# Fitting a helical minibinder to L-rhamnose mutarotase

A surface that mixes oily and charged side chains poses a difficult chemical problem: a binder must cover the former without stranding the latter away from water. The largely helical site considered here, on L-rhamnose mutarotase from Alcaligenaceae, was such a surface, with tryptophans and leucines lying among acidic and basic residues.

Target sequence: MKTCMMLDLKDDEQLIQEYECWHRQVWPEVQAQFSEYGVLSIDIYRLGTRLCMVMETDDTCFDAAAFKQAQLSNSRVQEWERLMWCFQAPTPWTPEGEKWVEAHCIYQFSAEY

Starting 71-residue minibinder: SKELEEIILARIAHTREEMASARQRIAKGEGSGDESGEAQRKLQNAKDYLPVLREFLANAQARLAEERRNQ

The two are predicted to dock like this:
């Protein structure tokens, strides 16, 4: 299953570059939790100050609520999230207290045989 | 790890340089228009970033001290 999550960056060219630099060496403990919970891939795209994260998950084992709880209880992941918030900003539609917000899917095409 | 400590120290040094540049622009009386607002936003962003970097530096140093005690 693929989901698209949205988030903004602060409008500061130095911090945008810092954000991208930190993603060249994402902490191993953060990536290990992705693998443990059935996250198959994560791609983050930037256009100006807007981010789009496309996450692909294994439908046979991924549980979004369990994954979120695992992140909240992992101290290294929480350190990473505090660091990321130095660069990130809510979108105009982000609920108070939230970060990544799922975009509504309006069209899907799959080639099937 | 020692590599993480070195990375954090480099980020602190660079961020301090950005703060000094922003403070200098503000002090020169460039306080009108979009350039002054930009310098003030950059200064505030650096003020928000530095405490997090310092916390992470302390954590990295504590982990290295723990590793040395276990050797």
């Amino acid at each position: 299953m693929k989901t698209c999550m949205m988030l903004d960056l602060k409008d500061d060219e130095q911090l945008i570059q810092e954000y991208e630099c930190w993603h060249r060496q994402v902490w191993p403990e953060v990536q290990a939790q992705f693998s443990e919970y059935g996250v198959l891939s994560i791609d983050i795209y930037r256009l100006g100050t807007r981010l789009c994260m496309v996450m692909e998950t294994d439908d046979t084992c991924f549980d979004a609520a369990a994954f979120k709880q695992a992140q909240l209880s992992n101290s290294r992941v929480q350190e990473w999230e505090r660091l990321m918030w130095c660069f990130q900003a809510p979108t105009p539609w982000t609920p108070e207290g939230e970060k990544w917000v799922e975009a509504h899917c309006i069209y899907q095409f799959s080639a099937e045989y | 790890s020692k590599e993480l400590e070195e990375i954090i120290l480099a980020r602190i040094a660079h961020t301090r340089e950005e703060m000094a540049s922003a403070r200098q622009r503000i002090a020169k009386g460039e306080g009108s228009g979009d350039e002054s607002g930009e310098a003030q936003r950059k200064l505030q962003n650096a003020k928000d970033y530095l405490p997090v970097l310092r916390e992470f530096l302390a954590n990295a140093q504590a982990r290295l001290a723990e590793e040395r005690r276990n050797q």

All complexes were modelled, so the structures and binding outcomes are predictions rather than measurements. Each design was made from, and compared with, the best design so far.

## Helix 2 and the surroundings of target Trp22

The substitution V52A, in binder helix 2, was predicted to diminish binding. Valine had rested against target Leu83 and Cys86, whereas alanine only grazed Cys86, probably leaving this nonpolar patch underfilled.

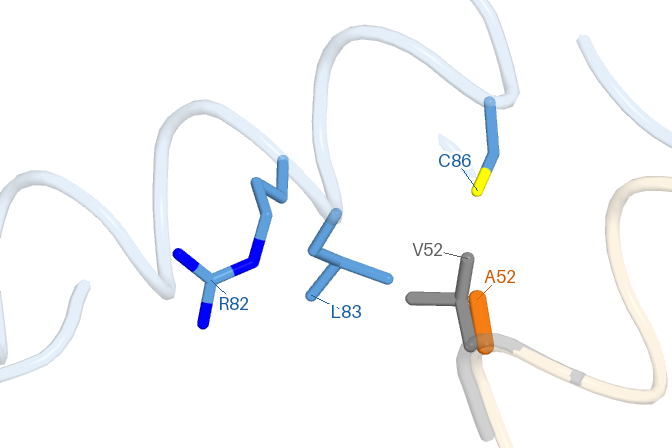
V52A beside target Arg82, Leu83 and Cys86, with the old side chain gray, the new one orange and target residues blue. Throughout, dashed lines are the polar contacts of just the one model drawn; the text follows the consensus of the predictions, so the two can differ.

R11L, in helix 1, scored far below the starting design. Arginine had formed a salt bridge with target Glu18 and lain against Trp22. Leucine touched both but could not pair with the acid, and binder Ile7 lost Trp22. A new bridge from binder Lys42 to target Asp12 apparently did not compensate for the shorter, uncharged side chain.

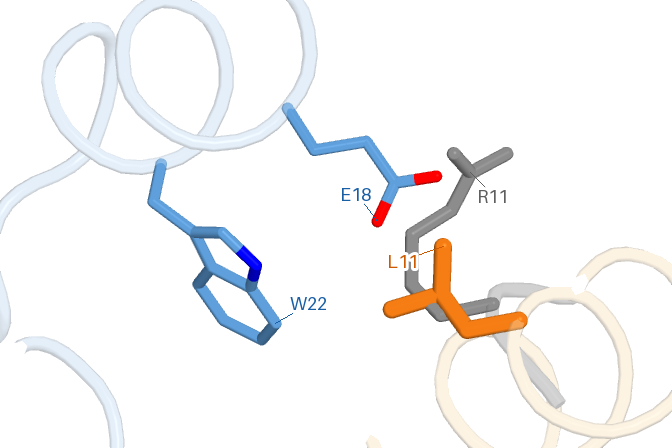
R11L with target Glu18 and Trp22.

The design carrying E55N in helix 2 was predicted to bind worse. Glutamate had paired with target Arg82, while the shorter, neutral asparagine found no lasting partner, suggesting that the charge pair was useful. Binder Ile7 again left target Trp22.

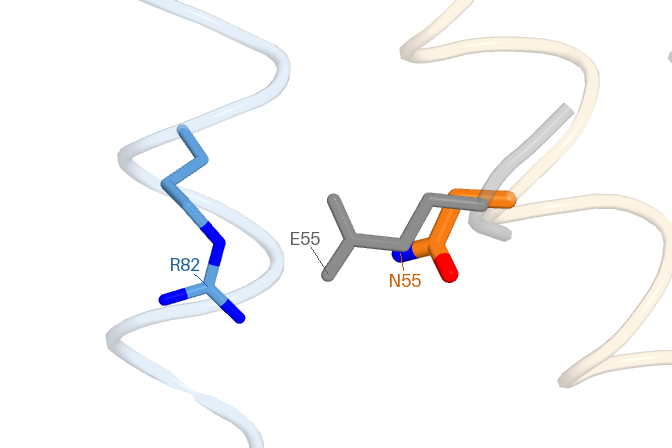
E55N with target Arg82.

Y49L, also in helix 2, was predicted to diminish binding sharply. Tyrosine had contacted target Leu15, Glu18, Cys86 and Phe87 and hydrogen-bonded to Glu18 and Trp22. The leucine variant could not be placed reliably, so the starting arrangement may have depended on the large ring and its hydroxyl.

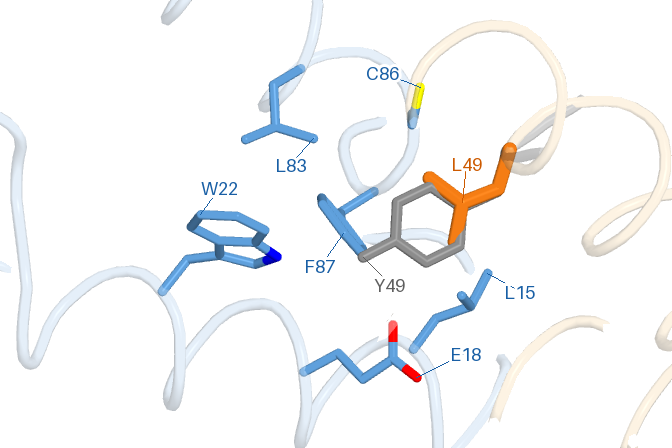
Y49L among target Leu15, Glu18, Trp22, Leu83, Cys86 and Phe87.

Together, R11K and Y49P scored far below the starting design, and again the model settled on no trustworthy complex. Lysine retained the charge that had paired with target Glu18, while proline removed the tyrosine ring and tends to disrupt helices. Their effects could not be separated.

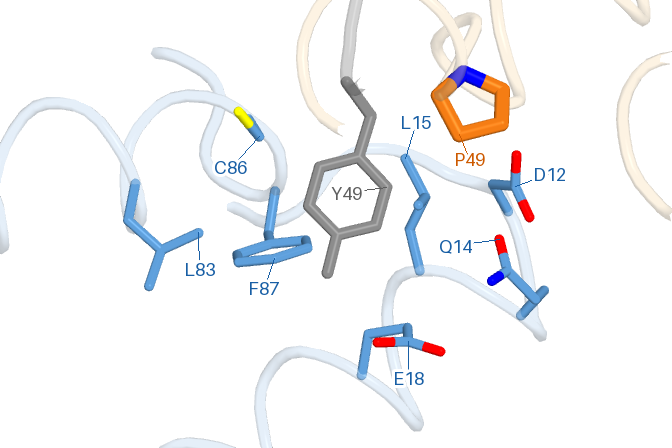
Y49P laid onto the earlier design's pose, with target Leu15, Glu18, Leu83, Cys86 and Phe87.

## Around the target's tryptophans

E18M, in helix 1, was predicted to boost binding and became the best design so far. The binder's glutamate had touched target Gln14; methionine instead lay against target Glu18 and Trp22. As the binder repositioned, its Arg11 traded target Glu18 for Glu29 and Trp27, its His14 reached Trp22, and its Ile7 left that ring. Removing a negative charge near an acidic surface, while supplying a long chain to cover tryptophan, plausibly helped.

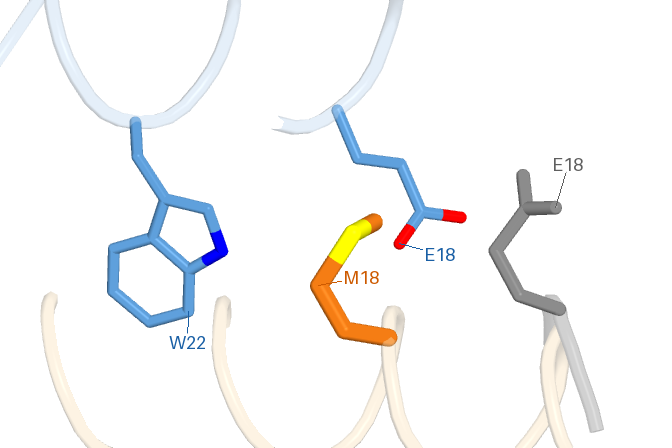
E18M with target Glu18 and Trp22, the old binder laid onto the new pose.

Adding F56V in helix 2 scored above the E18M design and was carried forward. Phenylalanine had contacted target Trp27, whereas valine met both Trp27 and Glu79. The binder moved again, returning Ile7 to target Trp22 and Arg11 to Glu18 and Trp22, while His14 left Trp22. A compact, branched side chain may have let the helix seat more comfortably.

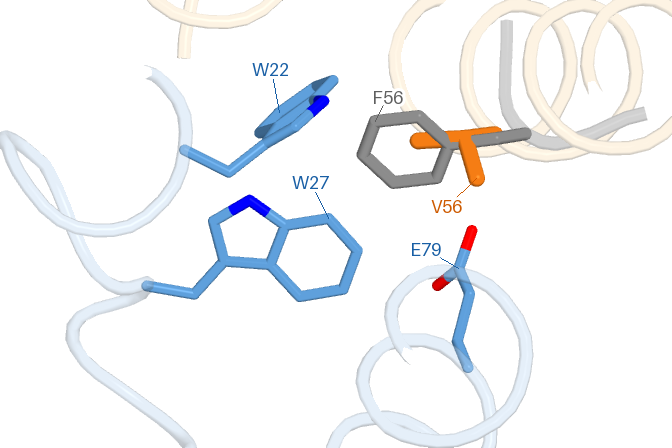
F56V with target Trp22, Trp27 and Glu79.

With I7L and R11E in helix 1, the design was predicted to bind much worse. It adopted a different orientation: binder Leu7 lay by target Arg82 and Leu83 instead of Trp22, and Glu11 engaged Trp27 and Arg76 instead of Glu18 and Trp22. Reversing a charge that had faced an acid was a plausible cause, although neither substitution was tested alone.

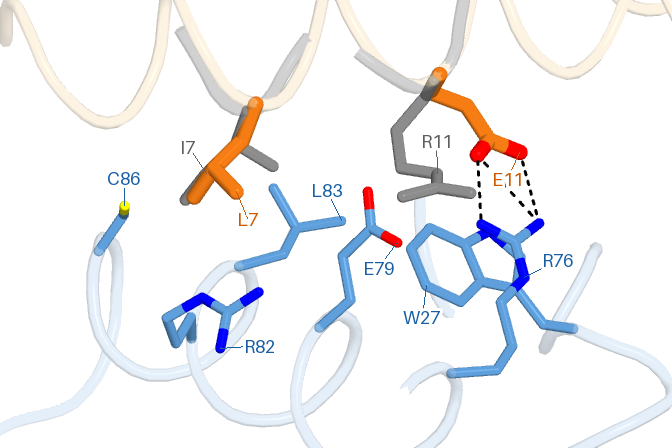
R11E and I7L with target Trp27, Arg76, Arg82 and Leu83, the old binder laid onto the new pose.

## The region of target Asp12, Leu15 and Glu18

H14F, in helix 1, left predicted binding essentially unchanged and was not retained. Histidine's hydrogen bond to target Glu18 gave way to simple contact from the phenyl ring, suggesting that the bond offered little net benefit.

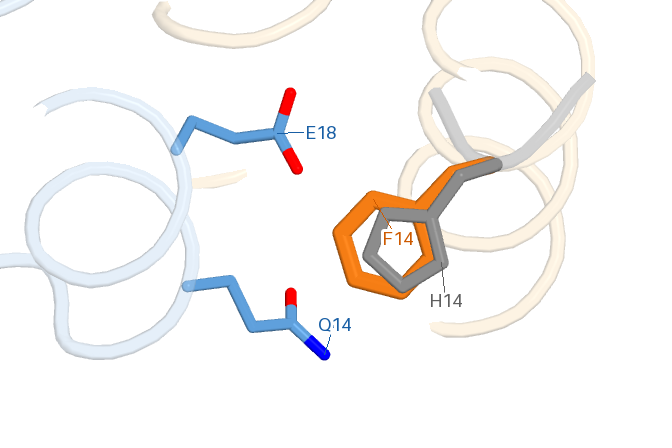
H14F with target Gln14 and Glu18.

N45D, in helix 2, scored below the best design so far. Asparagine had hydrogen-bonded to target Asp12 and touched Leu15. Aspartate kept the Leu15 contact but set a negative charge beside Asp12, probably replacing attraction with repulsion.

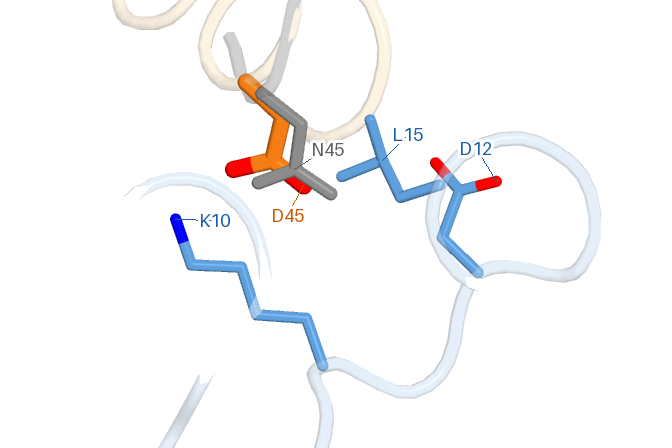
N45D with target Lys10, Asp12 and Leu15.

The pairing of L4E in helix 1 with Y49L in helix 2 was predicted to bind better, and both substitutions were carried forward. Binder Leu4 had touched target Trp27, but glutamate made no persistent contact. Leu49 kept target Cys86 and Phe87 while giving up tyrosine's hydrogen bonds and other contacts. In the adjusted complex, binder Ile7 moved to target Pro28, and Arg11 to Trp27 and Glu29. Neither substitution could be credited alone, but the contrast with Y49L in the starting design suggested that the needs of position 49 depended on the rest of the binder.

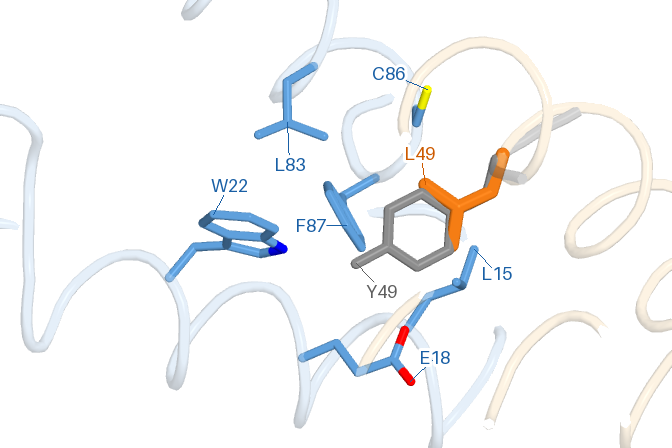
Y49L among target Leu15, Glu18, Trp22, Leu83, Cys86 and Phe87.

K42R, in helix 2, scored about level with this new best design and was set aside. Arginine made fuller contact with target Asp12 than lysine had, but it brought the same charge and formed no salt bridge.

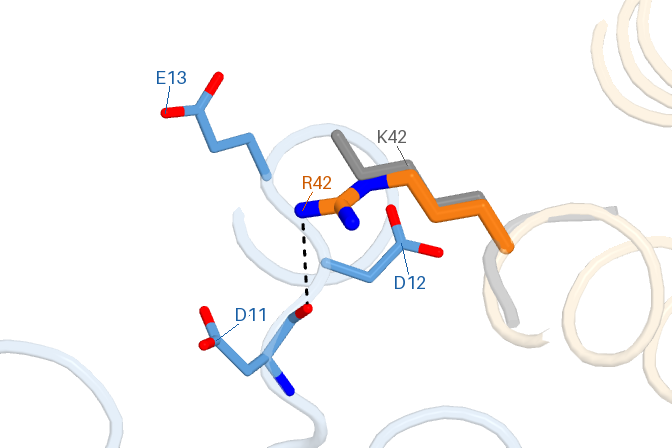
K42R with target Asp11, Asp12 and Glu13.

## Helix 1 and the neighbouring helix 2 surface

R11F, in helix 1, made little difference to predicted binding and was not kept. Arginine had contacted target Trp27 and paired with Glu29; phenylalanine touched both Trp22 and Trp27. Binder Ile7 lost target Pro28, and binder Arg63 lost its bridge to Glu29. Aromatic contact may have offset these losses, with a reach that the leucine tried earlier lacked, although the background also differed.

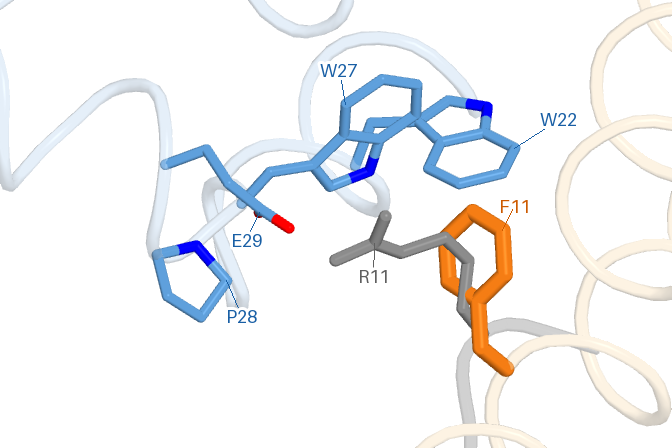
R11F with target Trp22, Trp27, Pro28 and Glu29.

Predicted binding was similarly unmoved by S21A in helix 1, which was not adopted. Serine had only brushed target Gln14 and Glu18, and alanine brushed Glu18, so the hydroxyl seemed dispensable.

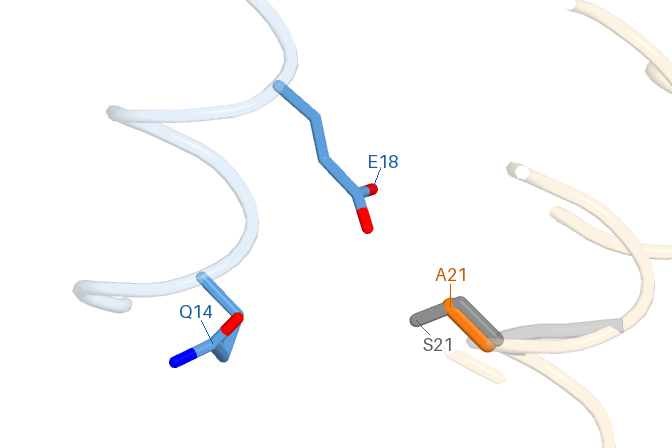
S21A with target Gln14 and Glu18.

M18K scored on a par with the best design so far, and methionine stayed. Lysine preserved contact with target Glu18 and Trp22 but lost Cys21. Binder Arg25 switched from target Glu18 to Asp12, Ser21 hydrogen-bonded to target Gln14, and Leu53 reached target Trp22. Lysine's long hydrocarbon stem probably stood in for methionine, and neither carried the original negative charge.

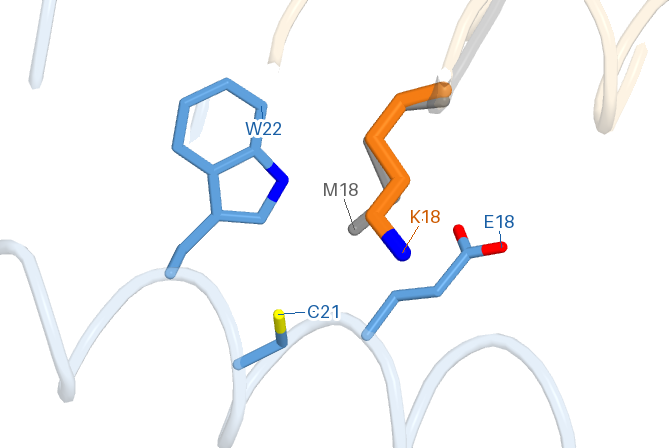
M18K with target Glu18, Cys21 and Trp22.

The design with I7N in helix 1 was predicted to bind about as well and was not taken further. Both side chains touched target Pro28, a contact that apparently did not require a hydrophobic residue.

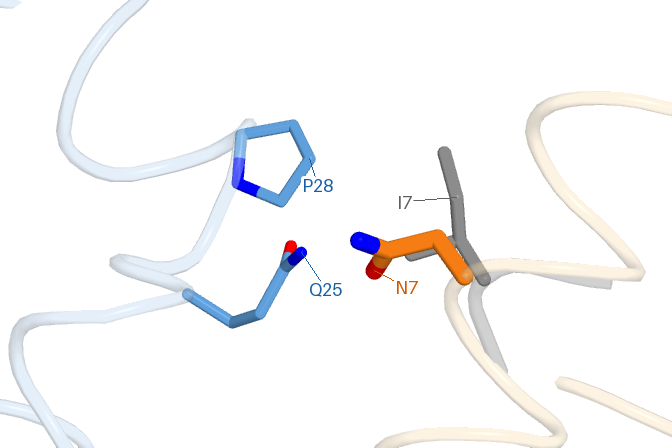
I7N with target Gln25 and Pro28.

V56A, in helix 2, was predicted to diminish binding greatly. Valine had met target Trp27 and Glu79, but alanine only skimmed Glu79. The binder slid, with Ile7 leaving target Pro28, Arg11 exchanging Trp27 and Glu29 for Glu18, and Glu4 pairing with target Arg76. Taken with F56V, this suggested a space for which phenylalanine was too large and alanine too small.

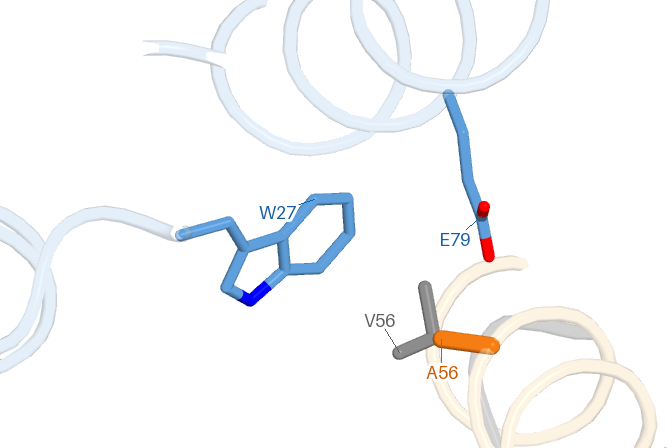
V56A with target Trp27 and Glu79.

S21G, in helix 1, had no appreciable predicted effect and was not retained. Glycine gave up serine's faint contacts with target Gln14 and Glu18, again implying that they contributed little.

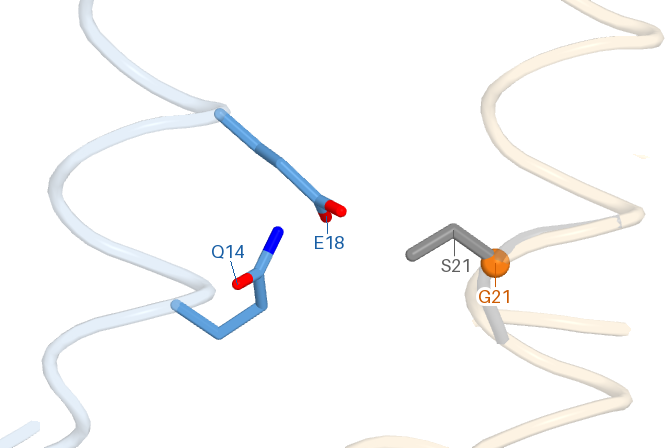
S21G with target Gln14 and Glu18.

D48N, in helix 2, scored much the same as the best design so far and did not replace it. Either side chain merely grazed target Cys86, so the charge probably mattered little at this margin.

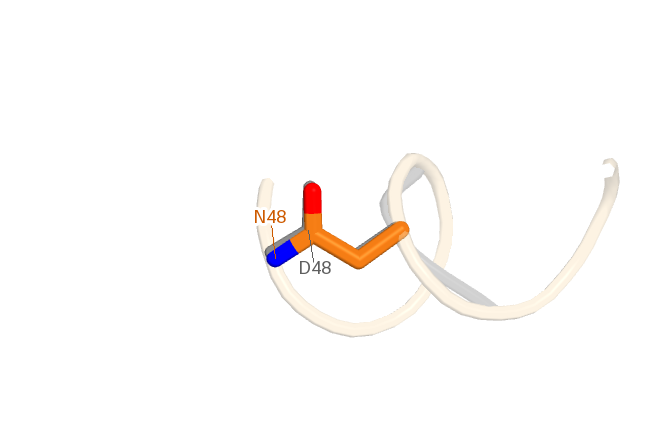
D48N, with no target residue close enough to be drawn.

## The interface as a whole

The best design overall carried L4E, E18M, Y49L and F56V. It was predicted to bind far better than the starting design, and its interface was modelled with confidence.

Final sequence: SKEEEEIILARIAHTREMMASARQRIAKGEGSGDESGEAQRKLQNAKDLLPVLREVLANAQARLAEERRNQ

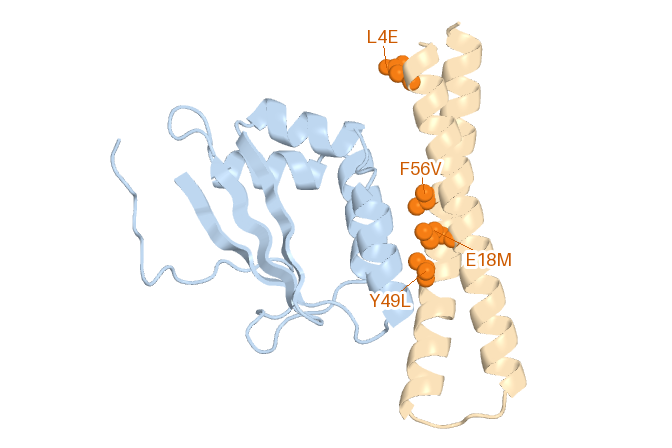
The final complex, with the target pale blue, the binder pale orange and side chains that differ from the start as orange spheres.

On binder helix 2, the predictions favored medium-sized nonpolar side chains framed by polar partners. Val52 covered target Leu83 and Cys86, and Val56 fitted against Trp27 and Glu79. Position 49 covered target Cys86 and Phe87, with tyrosine preferred in the starting design and leucine accepted only alongside the other substitutions. A neutral amide at binder position 45 suited target Asp12, and an acid at 55 suited target Arg82.

On helix 1, they favored a long, non-acidic side chain at position 18, methionine or lysine, against target Glu18 and Trp22. Position 11 suited a large residue beside the target's tryptophans: arginine or, in the final background, phenylalanine. Binder positions 7, 14, 21, 42 and 48 tolerated the single substitutions tried. The predictions argued against alanine at 52 or 56, a return to phenylalanine at 56, loss of the charge at 55, and acids at 18 or 45. Less certainly, they disfavored leucine or glutamate at 11 and proline at 49.